# Editing a nanobody against GatCAB subunit A

The target is subunit A of the Pseudomonas Asp-tRNA(Asn)/Glu-tRNA(Gln) amidotransferase GatCAB, or possibly one domain of it.

Target sequence: MELTKDAARSLRDGGIDAIAALDVALSKVLKELDQAQHAEFKNAIGRAITAVINETITPAIKAYPVLEPDQATWGEVVGRQAAKRATFG

Starting nanobody, numbered sequentially along the chain: QVQLQESGGGLVQAGDSLRLSCTTSGSTFSIIEMGWFRQAPGEEREFGASILWEATTEYADSVKGRFTISRDNAKNTVYLQMNSLKAEDTAVYYCAAAVYSVSRRTLEYGYWGQGTQVTVSS

Modelled complex:
Amino acid sequence: MELTKDAARSLRDGGIDAIAALDVALSKVLKELDQAQHAEFKNAIGRAITAVINETITPAIKAYPVLEPDQATWGEVVGRQAAKRATFG
Amino acid sequence: QVQLQESGGGLVQAGDSLRLSCTTSGSTFSIIEMGWFRQAPGEEREFGASILWEATTEYADSVKGRFTISRDNAKNTVYLQMNSLKAEDTAVYYCAAAVYSVSRRTLEYGYWGQGTQVTVSS
Repeated sequence: MELTKDAARSLRDGGIDAIAALDVALSKVLKELDQAQHAEFKNAIGRAITAVINETITPAIKAYPVLEPDQATWGEVVGRQAAKRATFG
Repeated sequence: QVQLQESGGGLVQAGDSLRLSCTTSGSTFSIIEMGWFRQAPGEEREFGASILWEATTEYADSVKGRFTISRDNAKNTVYLQMNSLKAEDTAVYYCAAAVYSVSRRTLEYGYWGQGTQVTVSS
């Protein structure tokens, strides 16, 4: 896969947003389901999140290692994406 | 790759509150879920609470209503707020991080902190 650095950053950031959306969706779904059903949906969402990581975040960082932030920078990236989602949503 | 460090443990009286913190460092982007486990002397480690990213939480029945897990992504820190502590809450508390295991088709806690002691006296 051939990416520009800007495209790779967008792919990484899009992956972060997708993870957050799936988490919120799972939270709402579990509130309406019996406890016996929780593990099935939690594992299904875990699979989806892992696919998002593997298909967006990982390839972006592989193409441009500078996009893999250290701990302090990672927290900032995640926080910035959360702020953007709150503005649009 | 991923290091977890717990803090905030100590000796308290029954009925007291205590807040544990767990700071993550390293390459954390693959972590799906954070959790708190505990191990009392002579017992097996047991699940206490988990949080997936920020919204989805689960609690063991023994702590539900008294403990609250939360996460501050800007600080890479997960908290366990423990209220109405009882003597049976005495244990070493471990922070843990889970990734999805493709082969086992489940979330699996592969990274563990060294633990922090919580002692609740009567």

All structures here are computed, and each edit's effect is inferred from those predictions rather than measured.

Trial 1. What happens when the binder's CDR1 residue Ser27 is changed to Ala? Result: The modelled interface is essentially unchanged, so the starting sequence remains the working design. Serine hydrogen-bonds to target Glu68, while alanine makes no lasting contact. That bond apparently contributes little.

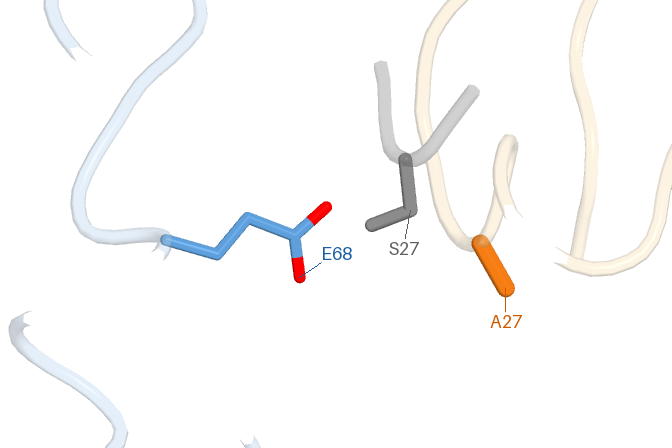
Ser27 to Ala near target Glu68, with the old side chain gray, the new one orange and target residues blue. Each close-up shows one of several predicted models, with close polar atoms joined by dashes; only those that persist from model to model count as bonds in the text.

Trial 2. What is the effect of Glu54 to Trp in CDR2? Result: The binder is predicted to bind more weakly, and the edit is dropped. Glutamate's backbone hydrogen-bonds to target Asp23. Tryptophan both bonds to and packs against Asp23, but binder Leu52 and Trp53 lose their packing there, and binder Ser50 loses its bond to target Lys42. The large ring may displace its neighbors.

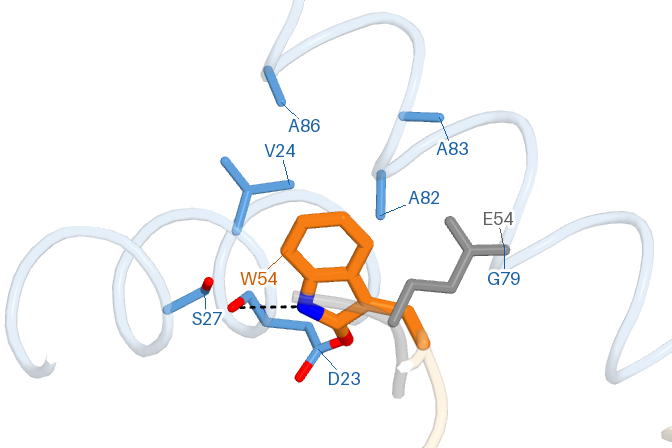
Glu54 to Trp, with target Asp23, Val24, Ser27 and Ala82.

Trial 3. How does Glu54 to Val fare? Result: The modelled interface improves, and Val54 enters the working design. The binder shifts, trading the backbone bond to target Asp23 for packing against target Val24, Ser27 and Ala82. A compact, uncharged side chain plausibly suits this patch better than a carboxylate beside Asp23.

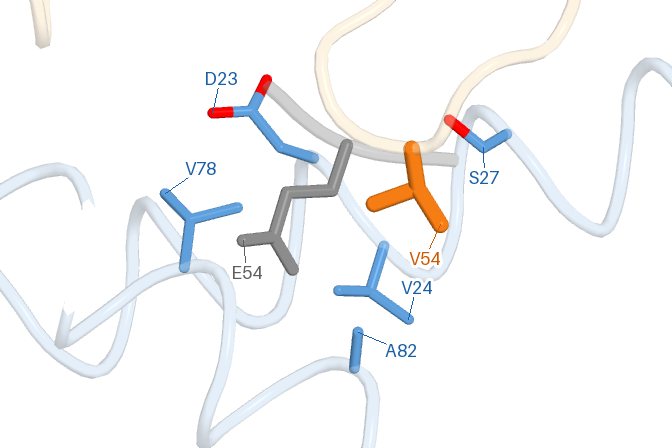
Glu54 to Val, with target Asp23, Val24, Ser27 and Ala82.

Trial 4. What follows from Trp53 to Phe in CDR2? Result: The modelled interface deteriorates sharply, so Trp53 stays. Tryptophan lies against target Asp23 and Trp74. Phenylalanine packs on target Ile19, Ile49 and Trp74 and bonds to Asp23 through its backbone. As the pose shifts, binder Phe29, Ile32 and Glu33 lose packing on target Trp74, Gly46 and Lys42, respectively. The new hydrophobic contacts seem to come at the expense of the wider fit.

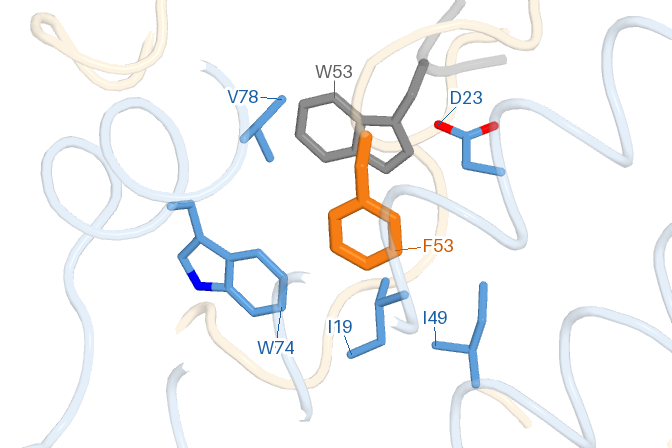
Trp53 to Phe, with target Ile19, Asp23, Ile49 and Trp74.

Trial 5. What do Leu52 to Val in CDR2 and Leu107 to Phe in CDR3 do together? Result: Predicted binding is much weaker, and both edits are discarded. Leu52 rests on target Leu26, Ser27 and Leu30, while Leu107 packs on target Lys42 and makes a backbone hydrogen bond to target Asn43. The edited binder cannot be placed reliably. Lost reach at 52 or added bulk at 107 could be responsible.

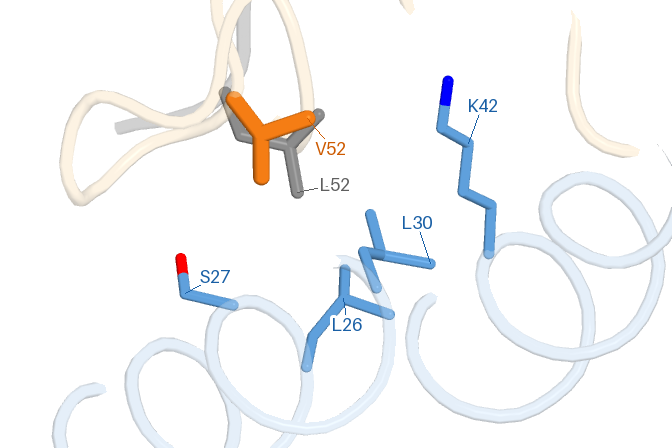
Leu52 to Val, with target Leu26, Ser27, Leu30 and Lys42.

Trial 6. What comes of Val54 to Leu? Result: The binder is predicted to bind far more weakly, so Val54 stays. Leucine leaves valine's patch for target Ala20 and Asp23. The binder moves, losing packing by Phe29, Ile32 and Glu33 as in trial 4. Together with the tryptophan result, this suggests that position 54 favors compactness as well as hydrophobicity.

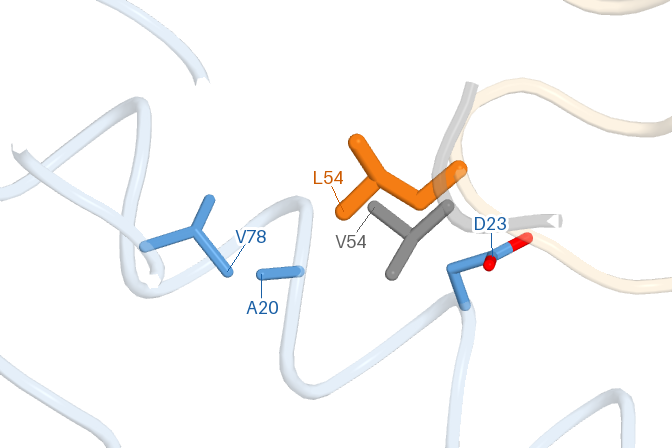
Val54 to Leu, with the old binder laid onto the new pose beside target Ala20, Asp23 and Val78.

Trial 7. How does CDR2 respond to Ser50 to Ala with Leu52 to Glu? Result: The modelled interface deteriorates severely, and neither edit is kept. No dependable pose emerges. Ser50 only grazes target Lys42, so the likelier cause is a charge where Leu52 meets target Leu26 and Leu30, although the edits are not tested separately.

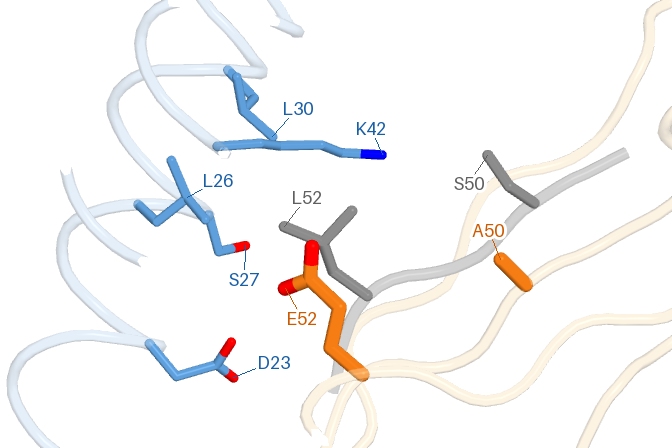
Ser50 to Ala and Leu52 to Glu, with target Leu26, Ser27, Leu30 and Lys42.

Trial 8. What about Gly26 to Ser in CDR1 with Trp53 to Arg in CDR2? Result: The binder is predicted to bind more tightly, and both edits join the working design. Position 26 loses its backbone bond to target Gln71. Arg53 gives up tryptophan's contact with target Trp74 but still packs on target Asp23, now with a salt bridge. Binder Val54 also moves from target Val24 to Asp23. Charge pairing is a plausible explanation, though neither edit is isolated.

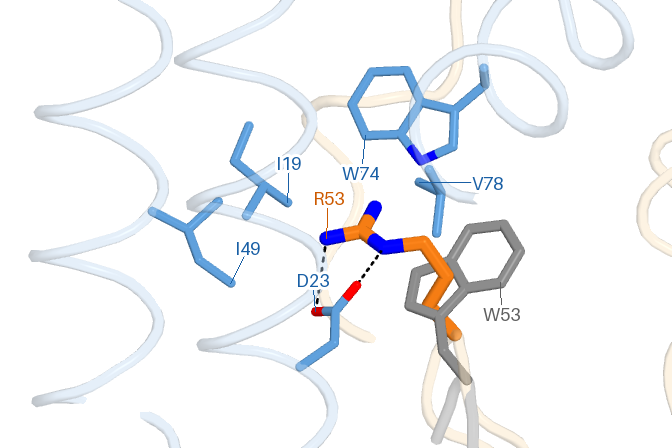
Trp53 to Arg, with target Ile19, Asp23 and Trp74.

Trial 9. What is the effect of Phe29 to Leu in CDR1 with Ser103 to Arg in CDR3? Result: The modelled interface deteriorates, and the pair is set aside. Phe29 packs against target Ile53, Ile57, Ile61, Pro69 and Trp74, and leucine no longer reaches Ile61 or Pro69. Neither residue at 103 holds a contact. Reduced packing may matter here, but an indirect effect of the arginine cannot be excluded.

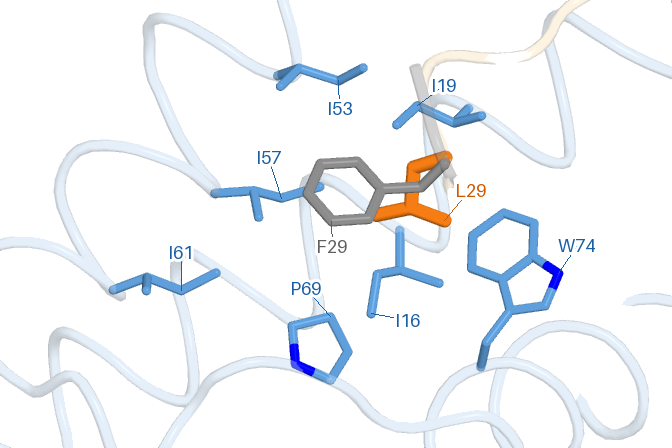
Phe29 to Leu, with target Ile53, Ile57, Ile61, Pro69 and Trp74.

Trial 10. What does Ser30 to Tyr do in CDR1? Result: Predicted binding holds about level, so the working design keeps Ser30. Serine just brushes target Ile53, whereas tyrosine packs on target Thr50 and Ile53 and hydrogen-bonds to target Asn54 and Thr58. The contacts do not explain why these additions bring no gain.

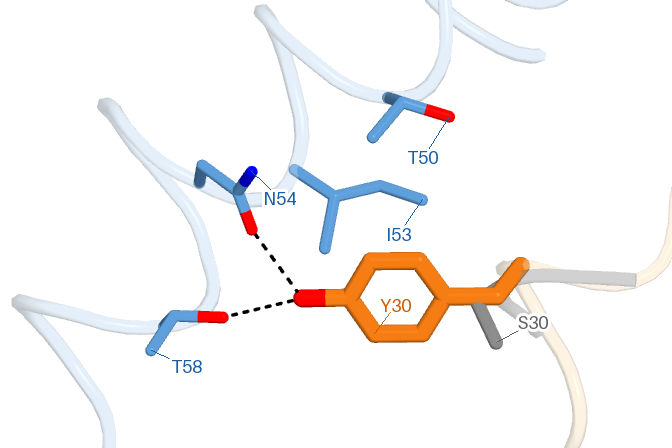
Ser30 to Tyr, with target Thr50, Ile53, Asn54 and Thr58.

Trial 11. What follows from Ile32 to Arg in CDR1 with Arg53 to Pro in CDR2? Result: The binder is predicted to bind much more weakly, and both edits are dropped. Its placement becomes uncertain. Arginine puts a charge where Ile32 packs on target Gly46 and Ile49, while proline removes the salt bridge to target Asp23 and constrains the loop. Either could be enough.

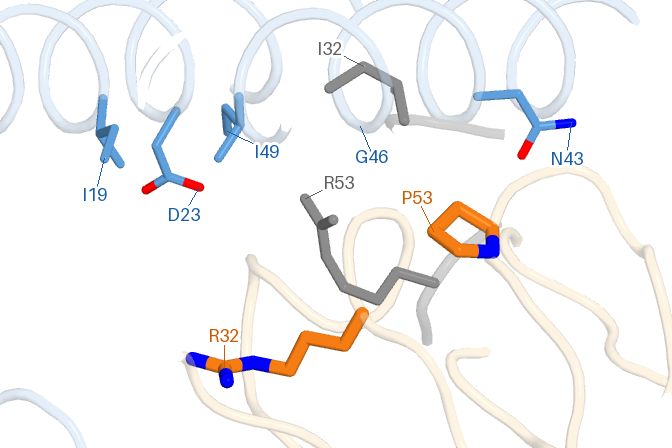
Ile32 to Arg and Arg53 to Pro, with target Asp23, Gly46 and Ile49.

Trial 12. How do Phe29 to Leu and Ser30 to Tyr fare together? Result: The modelled interface improves, and both are carried forward. Leu29 keeps target Ile53 and Trp74, leaves Ile57, Ile61 and Pro69, and picks up Val78. Tyr30 makes the contacts seen in trial 10 and also packs on target Asn54. Since tyrosine alone is neutral, leucine helps in this setting, perhaps by letting the tyrosine settle against the helix.

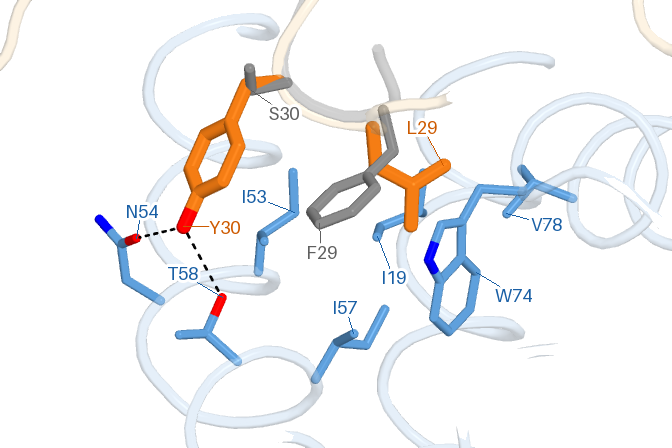
Phe29 to Leu and Ser30 to Tyr, with target Ile53, Asn54, Thr58, Trp74 and Val78.

Trial 13. What happens with Leu29 to Tyr and Ile32 to Lys, both in CDR1? Result: A large deterioration of the modelled interface rules out the pair. Tyr29 exchanges target Val78 for Ile57 and Pro69, and Lys32 keeps target Ile49 but loses Gly46. The pose shifts, and binder Tyr30 loses its bonds to target Asn54 and Thr58. Bulk at 29, charge at 32, or both may unseat the loop.

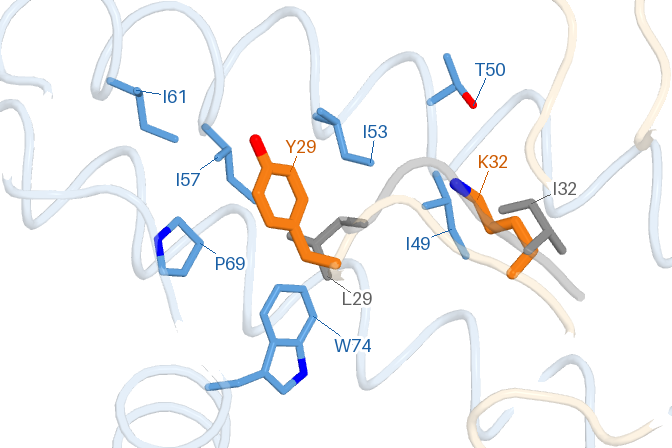
Leu29 to Tyr and Ile32 to Lys, with target Ile49, Ile53, Ile57, Pro69 and Trp74.

Trial 14. What is the outcome of Arg53 to Phe? Result: Predicted binding is far weaker, so Arg53 stays. The salt bridge to target Asp23 disappears, and the ring again settles against target Ile19, Ile49 and Trp74. The binder shifts, and its Ile32, Glu33 and Leu52 all lose packing. Phenylalanine also does badly against uncharged tryptophan, so the altered pose probably matters alongside the lost charge.

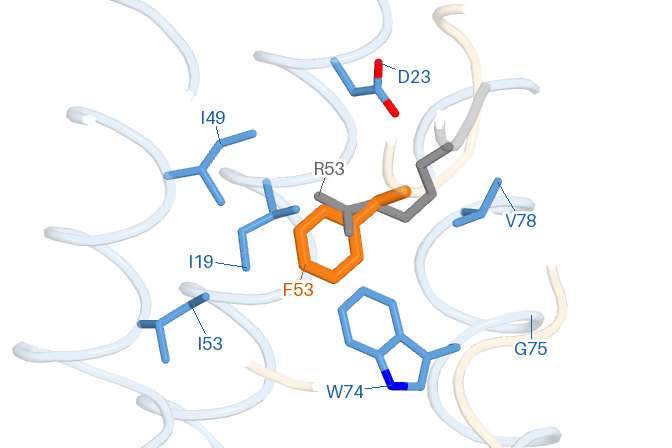
Arg53 to Phe, with target Ile19, Asp23, Ile49 and Trp74.

Trial 15. What does Ser27 to Asp do in CDR1? Result: The binder is predicted to bind more tightly, and the working design takes Asp27. By now binder Ser27 packs on target Thr73 and Trp74 and hydrogen-bonds to the Trp74 backbone. Aspartate does the same, so the contacts alone do not explain the gain. Its carboxylate may be a better acceptor for a backbone NH at the start of this helix.

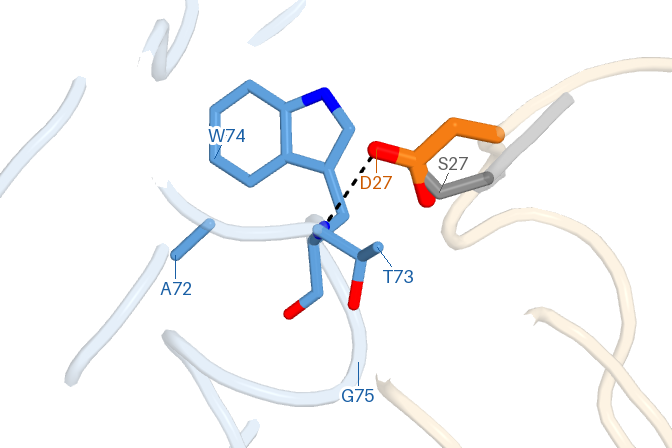
Ser27 to Asp, with target Ala72, Thr73, Trp74 and Gly75.

Trial 16. How does CDR1 respond to Tyr30 to Ser with Ile32 to Leu? Result: The modelled interface deteriorates, and neither edit is kept. Serine gives up tyrosine's packing and hydrogen bonds, retaining only a glancing contact with target Ile53. Leu32 turns from target Gly46 and Ile49 toward Leu26 and Lys42. Both edits loosen contact with the same helix, and their shares of the loss are unknown.

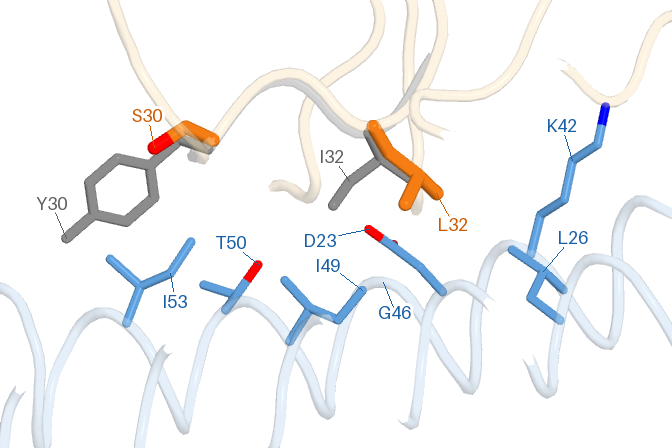
Tyr30 to Ser and Ile32 to Leu, with target Leu26, Lys42, Gly46, Ile49 and Ile53.

Trial 17. What comes of Asp27 to Leu in CDR1 with Arg53 to Lys in CDR2? Result: The binder is predicted to bind far more weakly, and both edits are discarded. Leu27 loses the packing on target Thr73 and Trp74 and the bond to the Trp74 backbone. Lys53 preserves the packing and salt bridge with target Asp23. That points toward position 27, although lysine is not shown to be harmless.

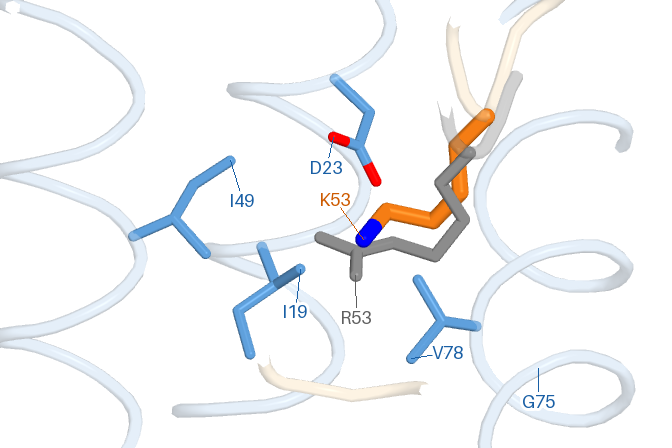
Arg53 to Lys, with target Ile19, Asp23 and Val78.

The best design is the one from trial 15, carrying Gly26 to Ser, Ser27 to Asp, Phe29 to Leu, Ser30 to Tyr, Trp53 to Arg and Glu54 to Val. It is predicted to bind far more tightly than the starting nanobody, with a confidently modelled interface.

Final sequence: QVQLQESGGGLVQAGDSLRLSCTTSSDTLYIIEMGWFRQAPGEEREFGASILRVATTEYADSVKGRFTISRDNAKNTVYLQMNSLKAEDTAVYYCAAAVYSVSRRTLEYGYWGQGTQVTVSS

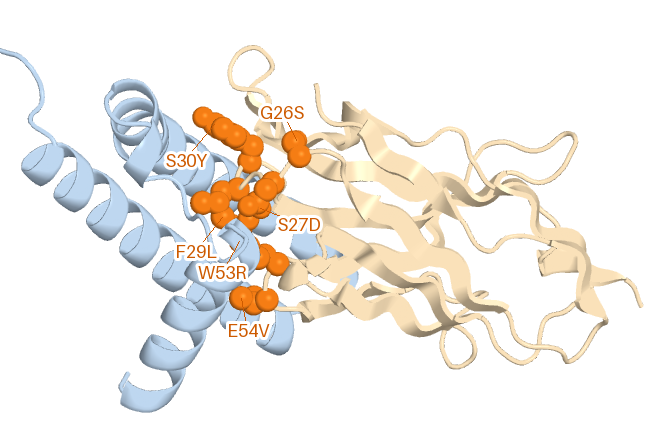
The final complex, with the target pale blue, the binder pale orange and side chains that differ from the start as orange spheres.

In CDR1, the predictions favor a small hydrogen-bond acceptor, Asp27, at the backbone of target Trp74. They favor Leu29 against target Ile53, Trp74 and Val78 when paired with Tyr30, which reaches target Asn54 and Thr58, and they retain hydrophobic Ile32 over target Gly46 and Ile49. In CDR2, they favor Leu52 on target Leu26, with positively charged Arg53 and compact Val54 at target Asp23. Binder Glu33 and Glu58 form salt bridges with target Lys42, and binder Tyr100 covers target Gly46, Arg47 and Thr50, though these positions are untested.

The clearest things to avoid are phenylalanine at 53 and larger hydrophobic residues at 54. Charges at 32 or 52, proline at 53 and leucine at 27 are also suspect, but appear only in paired edits. Across these predictions, a new contact is a poor trade when it pulls neighboring residues off the target.